Designing a minibinder for a cupin barrel protein

The target is the Cupin 2 conserved barrel domain protein from the Parcubacteria group.

Target sequence: MKNLLPLVPKQIIKEIEYQSDSIISKVLLQSEKLNLTLFAMAAGQEFSPHTTTREVIVHILEGKGDFMLGDVWHKFGPGDYFYMPEKLLHAIKAKSNFKFLLYLY

Starting binder sequence: MLADVRESRSVTRDAGTGTMRWKARFETPRHTIDVEARQRPSGTYAVQRYDDQAAFAMASKQRKDQSDALARFDELSERALRKLESQ

A model of the two together, with the target as the first chain:
């Protein structure tokens, strides 16, 4: 089990930094019941269509990005959140520098 | 004993942009890992791994050289196969 969760208040967007032309992730918690992972995508970065066997909650923290959910594209910005059921096909395009938090359960 | 892993591969070209995409899929009944190298319209390459049981898709920096991108694609493909065979 990996656990980087703070015992004191922290601002989550400061826990990860963008890197040029890159996608960076940081696992904050990895257990059998929950994975919590923070992503920073530089503008223009993408994830191709793929699936996961886990249920996912996505919480947008900073910037603008598009998610394909099934076969429909949606635009997201800070504060937005949404659910992806098991095996939902999804893709991601960072329209700006883009940070989001994934909860996998 | 090592698990039987199904492996499939494709190389495709986008008809509109002419860009190339290489995919390798490794799967057992409960676990699928996809590895992808793709040419972007800018001429750089992305190499990415998608593990359907992992917390996240693995990302990498953009690469300028096709041979470097395909070497990384092969490396990630070998790791994916070994990971699934060890289950």
């Amino acid at each position: 089990m990996k656990n980087l969760l703070p015992l004191v208040p922290k601002q989550i967007i400061k826990e990860i930094e963008y890197q040029s032309d890159s996608i960076i992730s940081k696992v904050l918690l990895q257990s059998e019941k929950l994975n919590l992972t923070l992503f920073a995508m530089a503008a223009g970065q993408e994830f191709s269509p793929h699936t996961t066997t886990r249920e996912v909650i996505v919480h947008i923290l900073e910037g603008k990005g598009d998610f394909m959910l099934g076969d429909v594209w949606h635009k997201f910005g800070p504060g937005d959140y949404f659910y992806m059921p098991e095996k939902l096909l999804h893709a991601i395009k960072a329209k700006s520098n883009f940070k989001f938090l994934l909860y996998l359960y | 004993m090592l698990a039987d892993v199904r492996e499939s591969r494709s190389v495709t070209r986008d008809a509109g942009t002419g860009t190339m995409r290489w995919k390798a899929r490794f799967e057992t009944p409960r676990h699928t890992i996809d590895v992808e190298a793709r040419q972007r319209p800018s001429g750089t390459y992305a190499v990415q791994r998608y593990d359907d049981q992992a917390a996240f898709a693995m990302a990498s920096k953009q690469r300028k050289d096709q041979s470097d991108a395909l070497a990384r694609f092969d490396e990630l493909s070998e790791r994916a196969l070994r990971k699934l065979e060890s289950q």

All structures and binding outcomes here are computed predictions, with no affinity measurements behind them.

Step 1. The edits are Y50Q and F56I. Binder Y50, on strand 4, rests against target F47, S48 and H50 and hydrogen-bonds to the S48 backbone, while loop residue F56 lies against target V27, T37 and F39. By the model, the variant is far less likely to bind, and the starting design remains the reference. It has no reliable placement on the target. Two aromatic rings disappear together, so neither loss can be singled out.

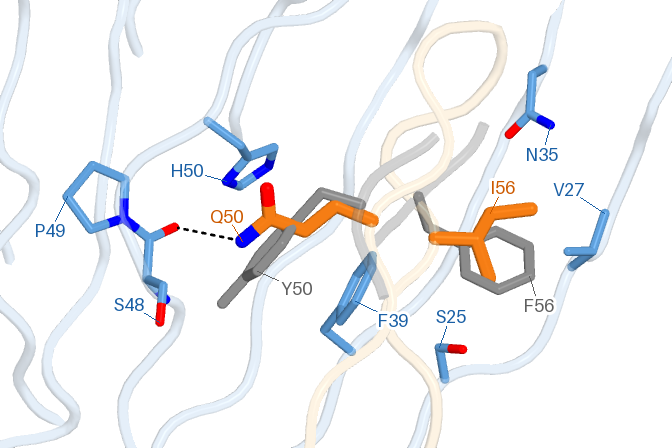
Y50Q and F56I with target V27, F39, S48 and H50, showing old side chains in gray, new ones in orange and target residues in blue. In every panel, a dashed line is a polar contact in that particular model; the text goes by what most predictions agree on, which may be fewer bonds.

Step 2. Y50W is paired with D52V. Besides the Y50 contacts, this involves binder loop residue D52, which hydrogen-bonds through its backbone to target T52 and T53 and leans on T53. The model rates binding far less likely, so the reference stands. No dependable complex emerges. Tryptophan may be too bulky, or branched valine may distort the loop.

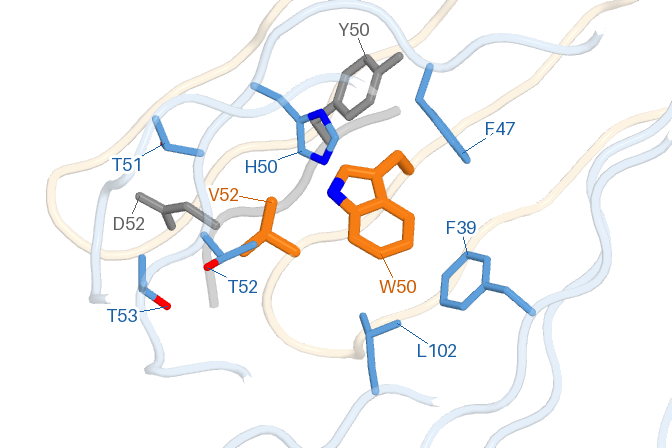
Y50W and D52V with target F47, H50, T52 and T53.

Step 3. A59Y and S60R enlarge two binder loop residues. A59 only grazes target I23, and S60 brushes target S22, I23 and Q45. This pair is much less likely to bind in the model and is dropped. Its position on the target is uncertain. The light original contacts explain little, though two large neighbors could crowd the loop.

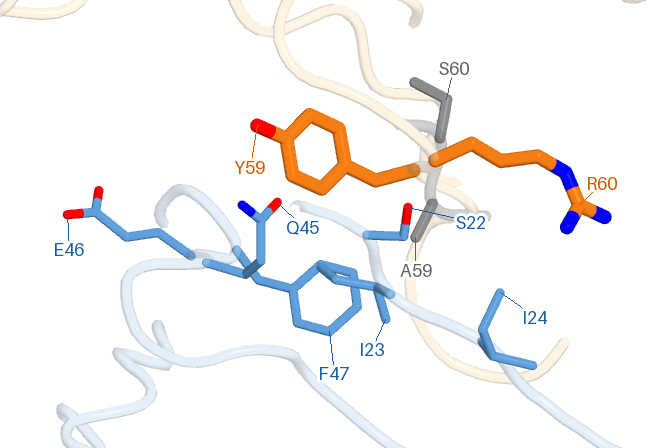
A59Y and S60R with target S22, I23 and Q45.

Step 4. Q48N shortens a side chain on binder strand 4 that hydrogen-bonds to the backbone of target E46. Binding becomes less likely, by the model, and glutamine stays. N48 loses the bond and merely skims target E46 and F47. Asparagine offers the same amide on an arm one carbon shorter, which suggests that reach matters here.

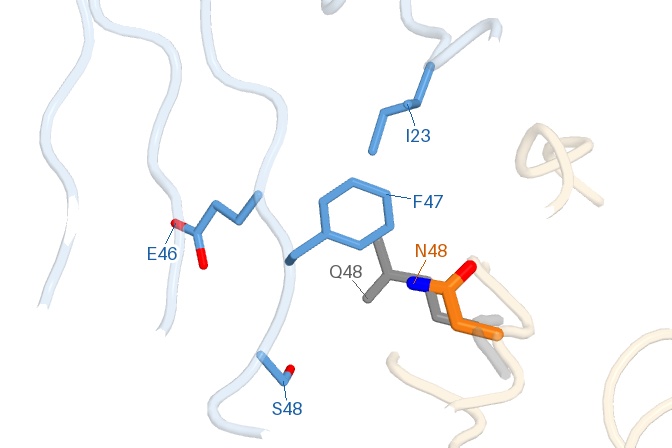
Q48N with target E46 and F47.

Step 5. Y50V alone replaces the binder tyrosine that lies along target F47, S48 and H50. The model finds the variant far less likely to bind, leaving the reference unchanged. It cannot place this binder with confidence. Valine is hydrophobic, but it probably cannot cover the same surface, and it has no hydroxyl to offer the target backbone.

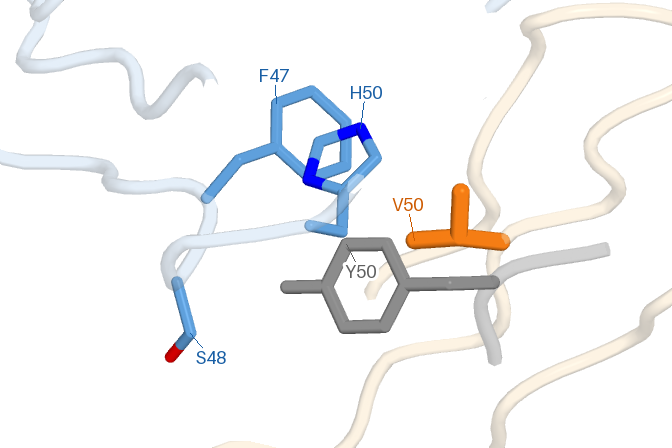
Y50V with target F47, S48 and H50.

Step 6. Q62T edits a binder loop residue that touches target D21 and Q45 and forms a backbone-to-backbone hydrogen bond with D21. By the model, this design is more likely to bind, and it becomes the reference. T62 keeps the backbone pairing and adds hydrogen bonds to the D21 backbone and to Q45. Binder A57 gains contacts with target S25 and F39, while binder R40 loses its bond to target G44 and binder F56 leaves F39. A short side chain with a hydroxyl seems well matched to this polar spot.

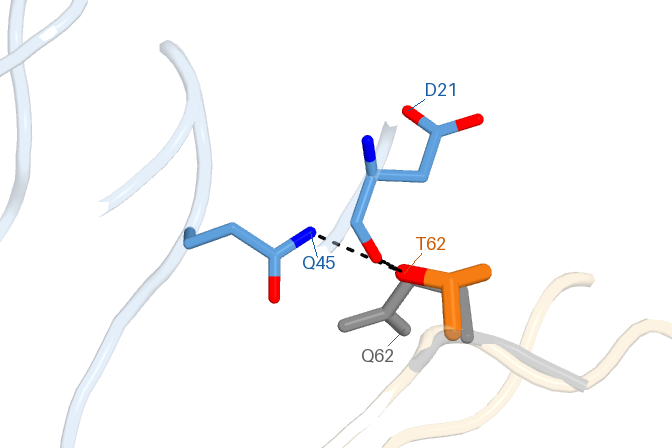
Q62T with target D21 and Q45.

Step 7. R40G removes a side chain on binder strand 3 that now only brushes target Q45. The variant is less likely to bind, according to the model, so arginine is retained. G40 makes no lasting contact, and binder A57 loses its backbone bond to target S25. The faint original contact hardly explains the result, but glycine may loosen the strand.

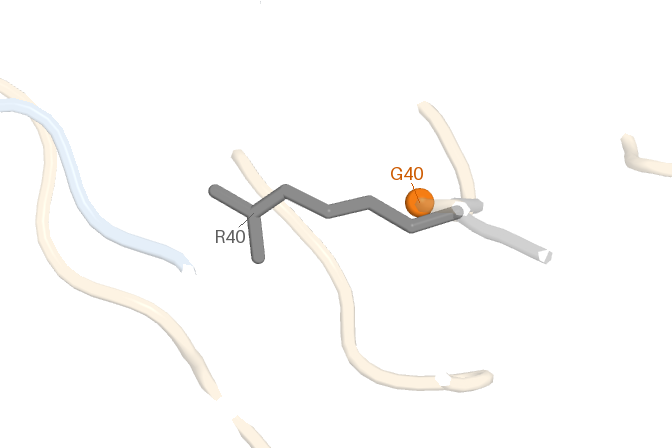
R40G with the two designs superposed and no target residue near enough to draw.

Step 8. D52Y and A55V alter two binder loop residues that use their backbones for hydrogen bonds, D52 to target T52 and T53, and A55 to target N35. The model makes binding far less likely, and both edits are discarded. No trustworthy arrangement is found. Either larger side chain could keep the loop from approaching closely enough to make those bonds.

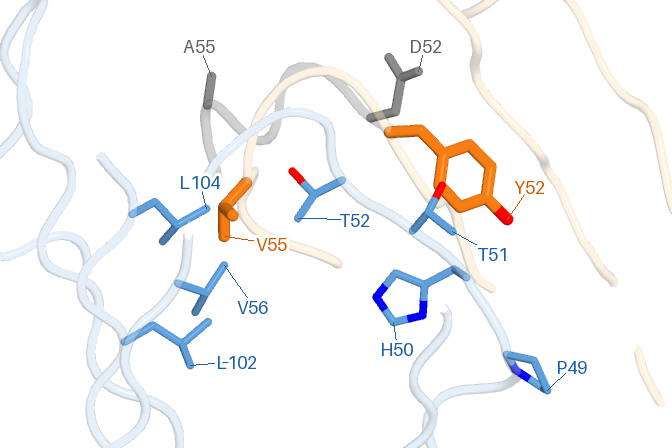
D52Y and A55V overlaid on the reference pose, with target H50, T52 and L104.

Step 9. T62F replaces the binder threonine that hydrogen-bonds to target D21 and Q45. Modelled binding is far less likely, so T62 stays. The ring lies against target D21, G44 and Q45, but the hydrogen bonds are gone, including the backbone pairing. Binder A57 also loses target S25 and F39, although binder F56 regains F39. Nonpolar bulk appears to be a poor substitute for polar contacts here.

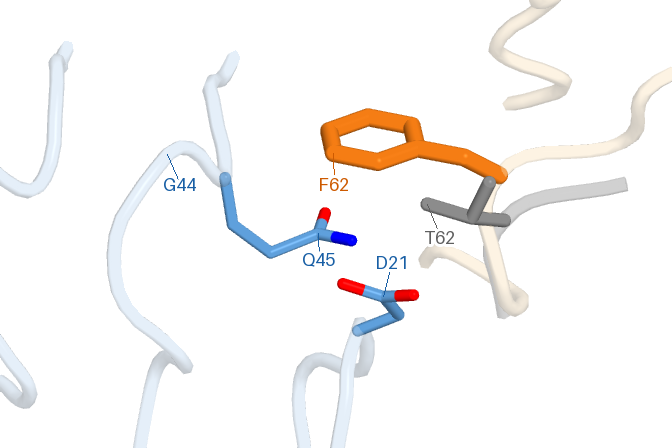
T62F with target D21, G44 and Q45.

Step 10. F56I and M58F change the binder loop where F56 rests on target V27 and M58 grazes target F47. Together they make a design that is more likely to bind, by the model, and it takes over as the reference. F58 settles against target I23 and F47, and the backbones of both new residues hydrogen-bond to target S25, while binder A57 gives up its contacts with S25 and F39. Binder R38 gains a hydrogen bond and R40 a salt bridge to target E46, and the backbone of binder Q53 bonds to target R54. The loop probably sits better along the target strand, though the credit cannot be divided between the edits.

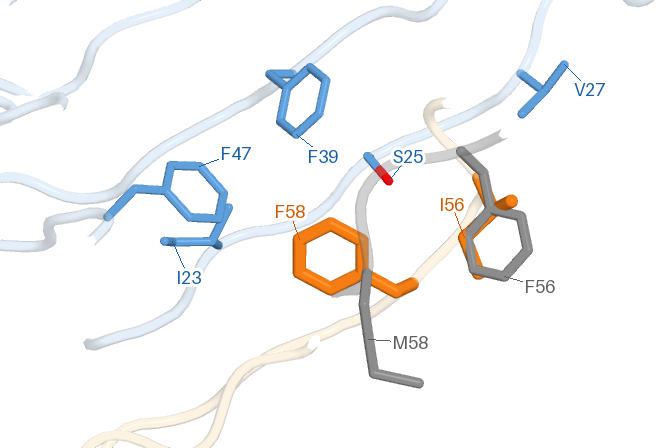
F56I and M58F with target I23, S25, V27 and F47.

Step 11. A54L enlarges a binder loop residue in slight contact with target N35 and L104. The model judges it much less likely to bind, and alanine is kept. Leucine still only skims these residues, along with target Q30. Meanwhile binder A55 loses target N35 and T37, and binder R40 loses its salt bridge. The extra bulk seems to displace a neighbor without finding a pocket of its own.

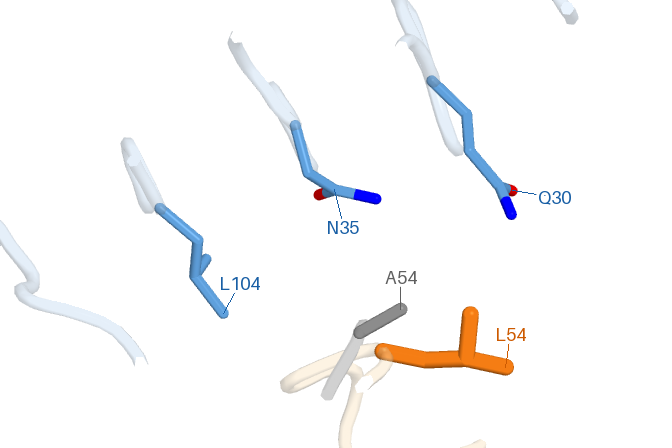
A54L with target Q30, N35 and L104.

Step 12. Y50W now appears alone. In the reference, binder Y50 contacts target F47 and H50 and bonds to the backbone of target S48. By the model, binding is far less likely, and the reference holds. The complex has no well-defined geometry. An aromatic ring is apparently not enough, and the site may depend on tyrosine's particular shape and hydroxyl.

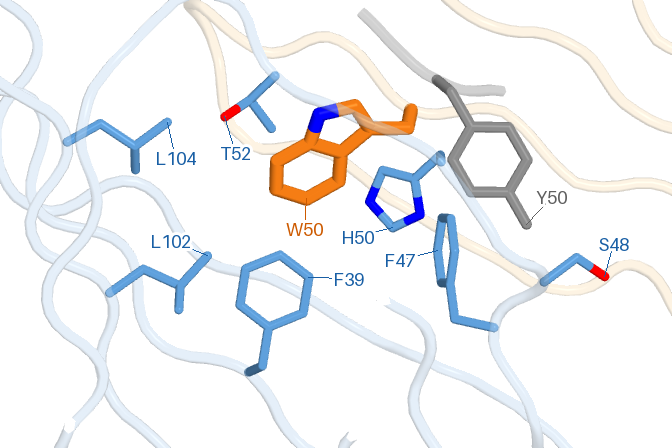
Y50W with target F47, S48 and H50.

Step 13. K61N changes a binder loop lysine that lightly touches target D21 and S22. The variant is far less likely to bind in the model and is set aside. N61 has no persistent contact, and the binder shifts. Its R38 loses the salt bridge to target E46 and the bond to target S48, while its R21 bonds to S48 and its R40 to target D21 and Q45. Lysine's charge may help near acidic D21, but its slight contacts do not explain so large an effect.

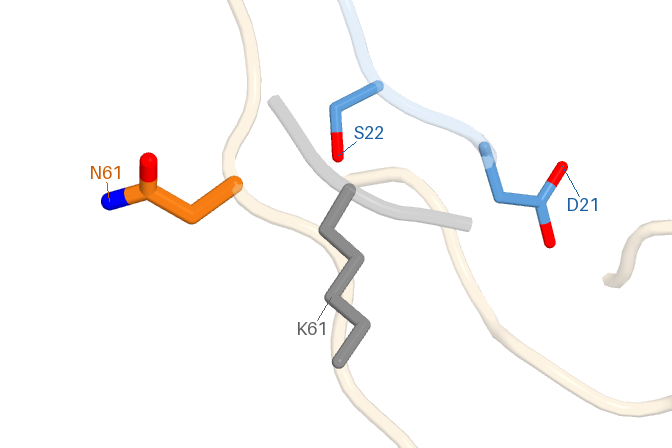
K61N with target D21 and S22.

Step 14. Y50W is combined with A55D. Binder Y50 still lies against target F47 and H50, and binder A55 nestles among target T37, F39 and L104, with a backbone bond to target N35. The model again finds binding far less likely, and neither edit is kept. W50 makes no stable contact, D55 only brushes target K2, S25, K26 and V27, and binder R38 and D52 lose hydrogen bonds. A charge should suit alanine's largely nonpolar niche poorly, but Y50W alone could account for the outcome.

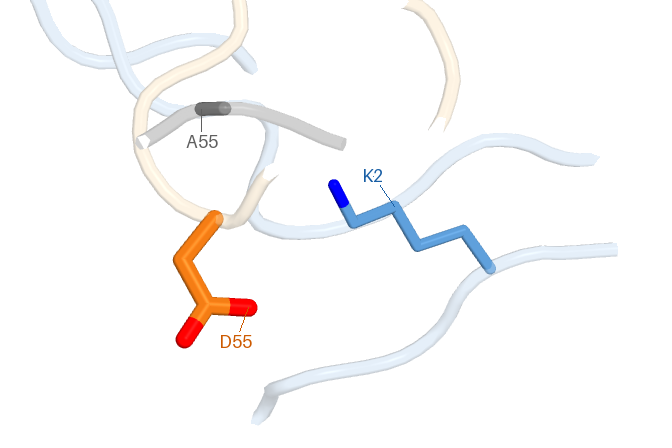
A55D with target K2, shown with the two designs superposed.

Step 15. The edits are F58E and A59F. Binder F58 lies against target I23 and F47 and bonds through its backbone to target S25, while binder A59 barely reaches target I23 and I24. The pair is more likely to bind, by the model, and is carried forward as the reference. E58 keeps a backbone bond to S25 but gives up the ring's packing, and F59 now rests on target S22 and I24. This new hydrophobic contact plausibly outweighs the lost one, though neither edit is tested alone.

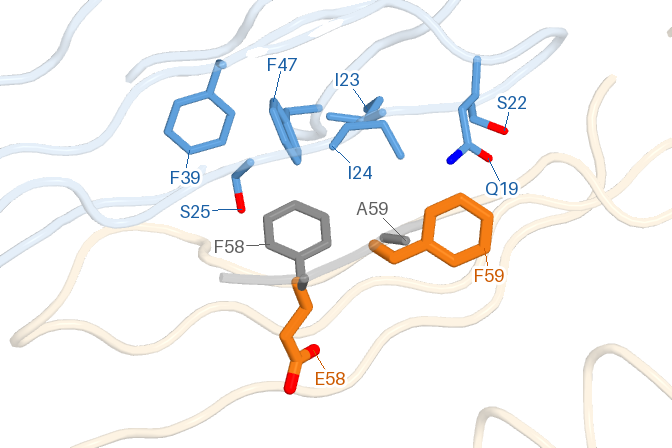
F58E and A59F with target S22, I23, I24, S25 and F47.

Step 16. Q48I replaces the binder glutamine that bonds to the backbone of target E46 and leans on target F47. Binding is much less likely, the model indicates, so Q48 remains. I48 makes no sustained contact, and the binder adopts a different pose. Taken with step 4, this suggests that the position needs both glutamine's length and its polar tip.

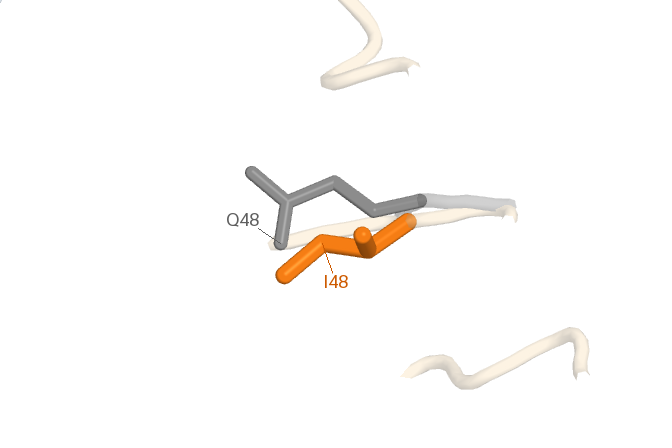
Q48I with the two designs superposed and no target residue within drawing range.

Step 17. Y50T accompanies S60Y. Binder Y50 covers target F47, S48 and H50, and binder S60 now pairs its backbone with that of target I23. By the model, this variant is far less likely to bind, and the reference is unchanged. Its docking is uncertain. Threonine's hydroxyl probably cannot reach as far as tyrosine's, and losing Y50 may be explanation enough, leaving the effect of S60Y unknown.

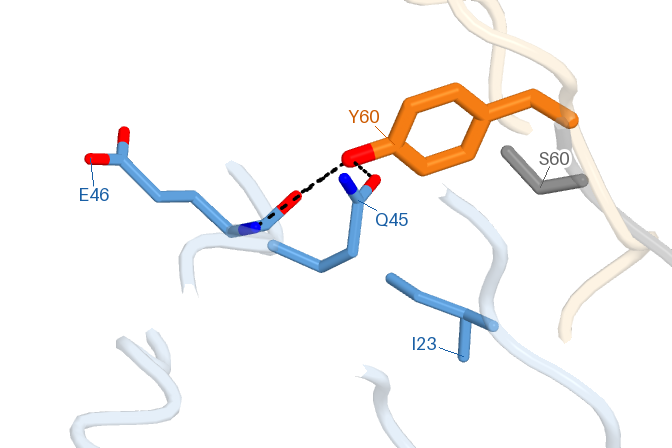
S60Y with target I23, Q45 and E46.

Step 18. R38Y and D52H replace two charged binder residues. R38, on strand 3, forms a salt bridge with target E46 and hydrogen-bonds to its backbone and to target S48, while D52 bonds to target T52 and T53. The model considers the result less likely to bind, and the edits are dropped. The binder sits differently, with Y38 making no regular contact and H52 grazing target M1. Losing either polar anchor could have allowed the move.

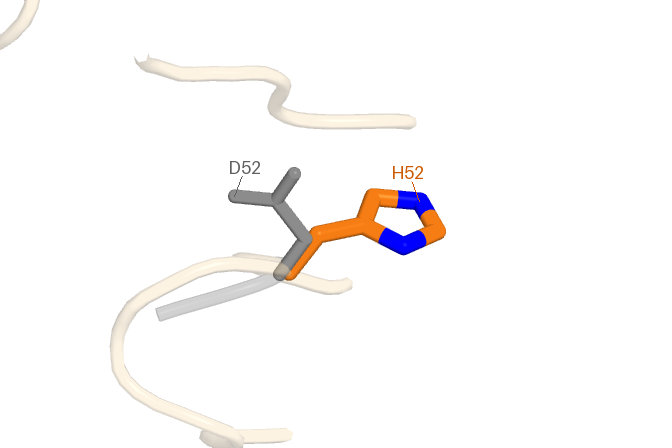
D52H with the two designs superposed and no target residue close enough to show.

Step 19. A55G and A57G strip two methyl groups from the binder loop. A55 fits against target T37, F39 and L104, and A57 lightly touches target S25 and V27. The variant is less likely to bind, by the model, so both alanines stay. G55 only skims target T52 and L104. G57 gains a backbone bond to S25, but binder D52, I56 and F59 lose contacts with target T52, S25 and S22, respectively. Lost packing and a more flexible loop are both plausible causes.

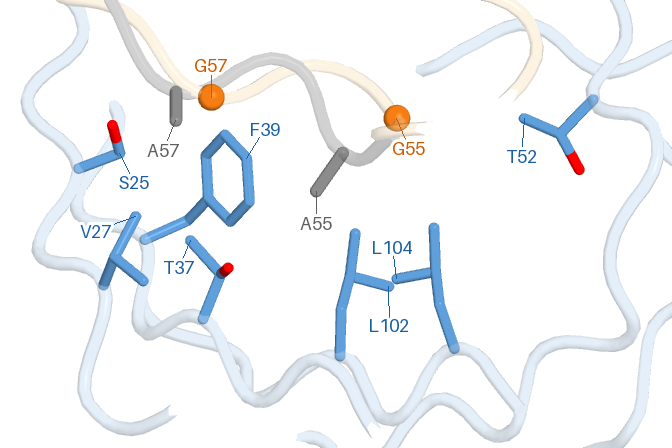
A55G and A57G with target S25, V27, T37, F39 and L104.

The best design is the reference from step 15, which differs from the start by F56I, M58E, A59F and Q62T. By the model, it is far more likely to bind than the starting design, and its interface is predicted with confidence.

Final binder sequence: MLADVRESRSVTRDAGTGTMRWKARFETPRHTIDVEARQRPSGTYAVQRYDDQAAIAEFSKTRKDQSDALARFDELSERALRKLESQ

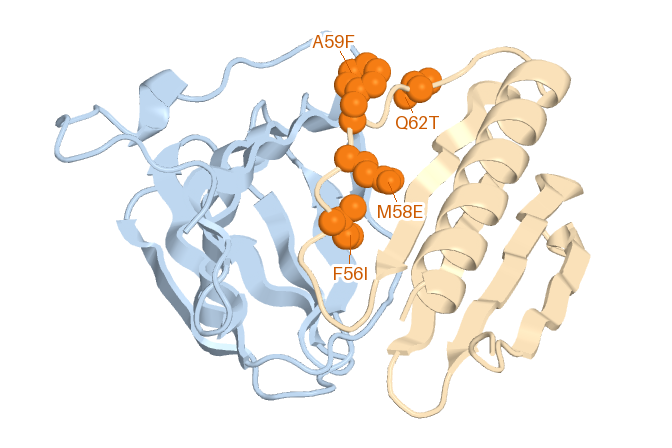
The final complex, with the target in pale blue, the binder in pale orange and the side chains that differ from the start as orange spheres.

The predictions favor a binder whose strands grip the target from E46 to H50. This calls for tyrosine at binder position 50, supplying a ring and a hydroxyl, and glutamine at 48, long enough to reach the backbone of target E46. Binder R38 and R40 complement the charge of E46, while binder E36 and R38 hydrogen-bond to target S48.

They also favor a binder loop that follows the target backbone closely. Binder D52 bonds to target T52 and T53, and the backbones of binder I56, E58, S60 and T62 bond along target S25, I23 and D21. Position 62 does best with small, polar threonine. Hydrophobic contact comes from binder A55 against target T37, F39 and L104, I56 against target F39, F47 and H50, and F59 against target S22 and I24, although the evidence for these three comes from paired edits.

The changes to avoid, by the model, are replacing binder Y50 or Q48, adding bulk at 54 or 62, and introducing glycine at 40 or at 55 and 57 together. Lightly contacting residues such as binder A54 and K61 should not be assumed free to change.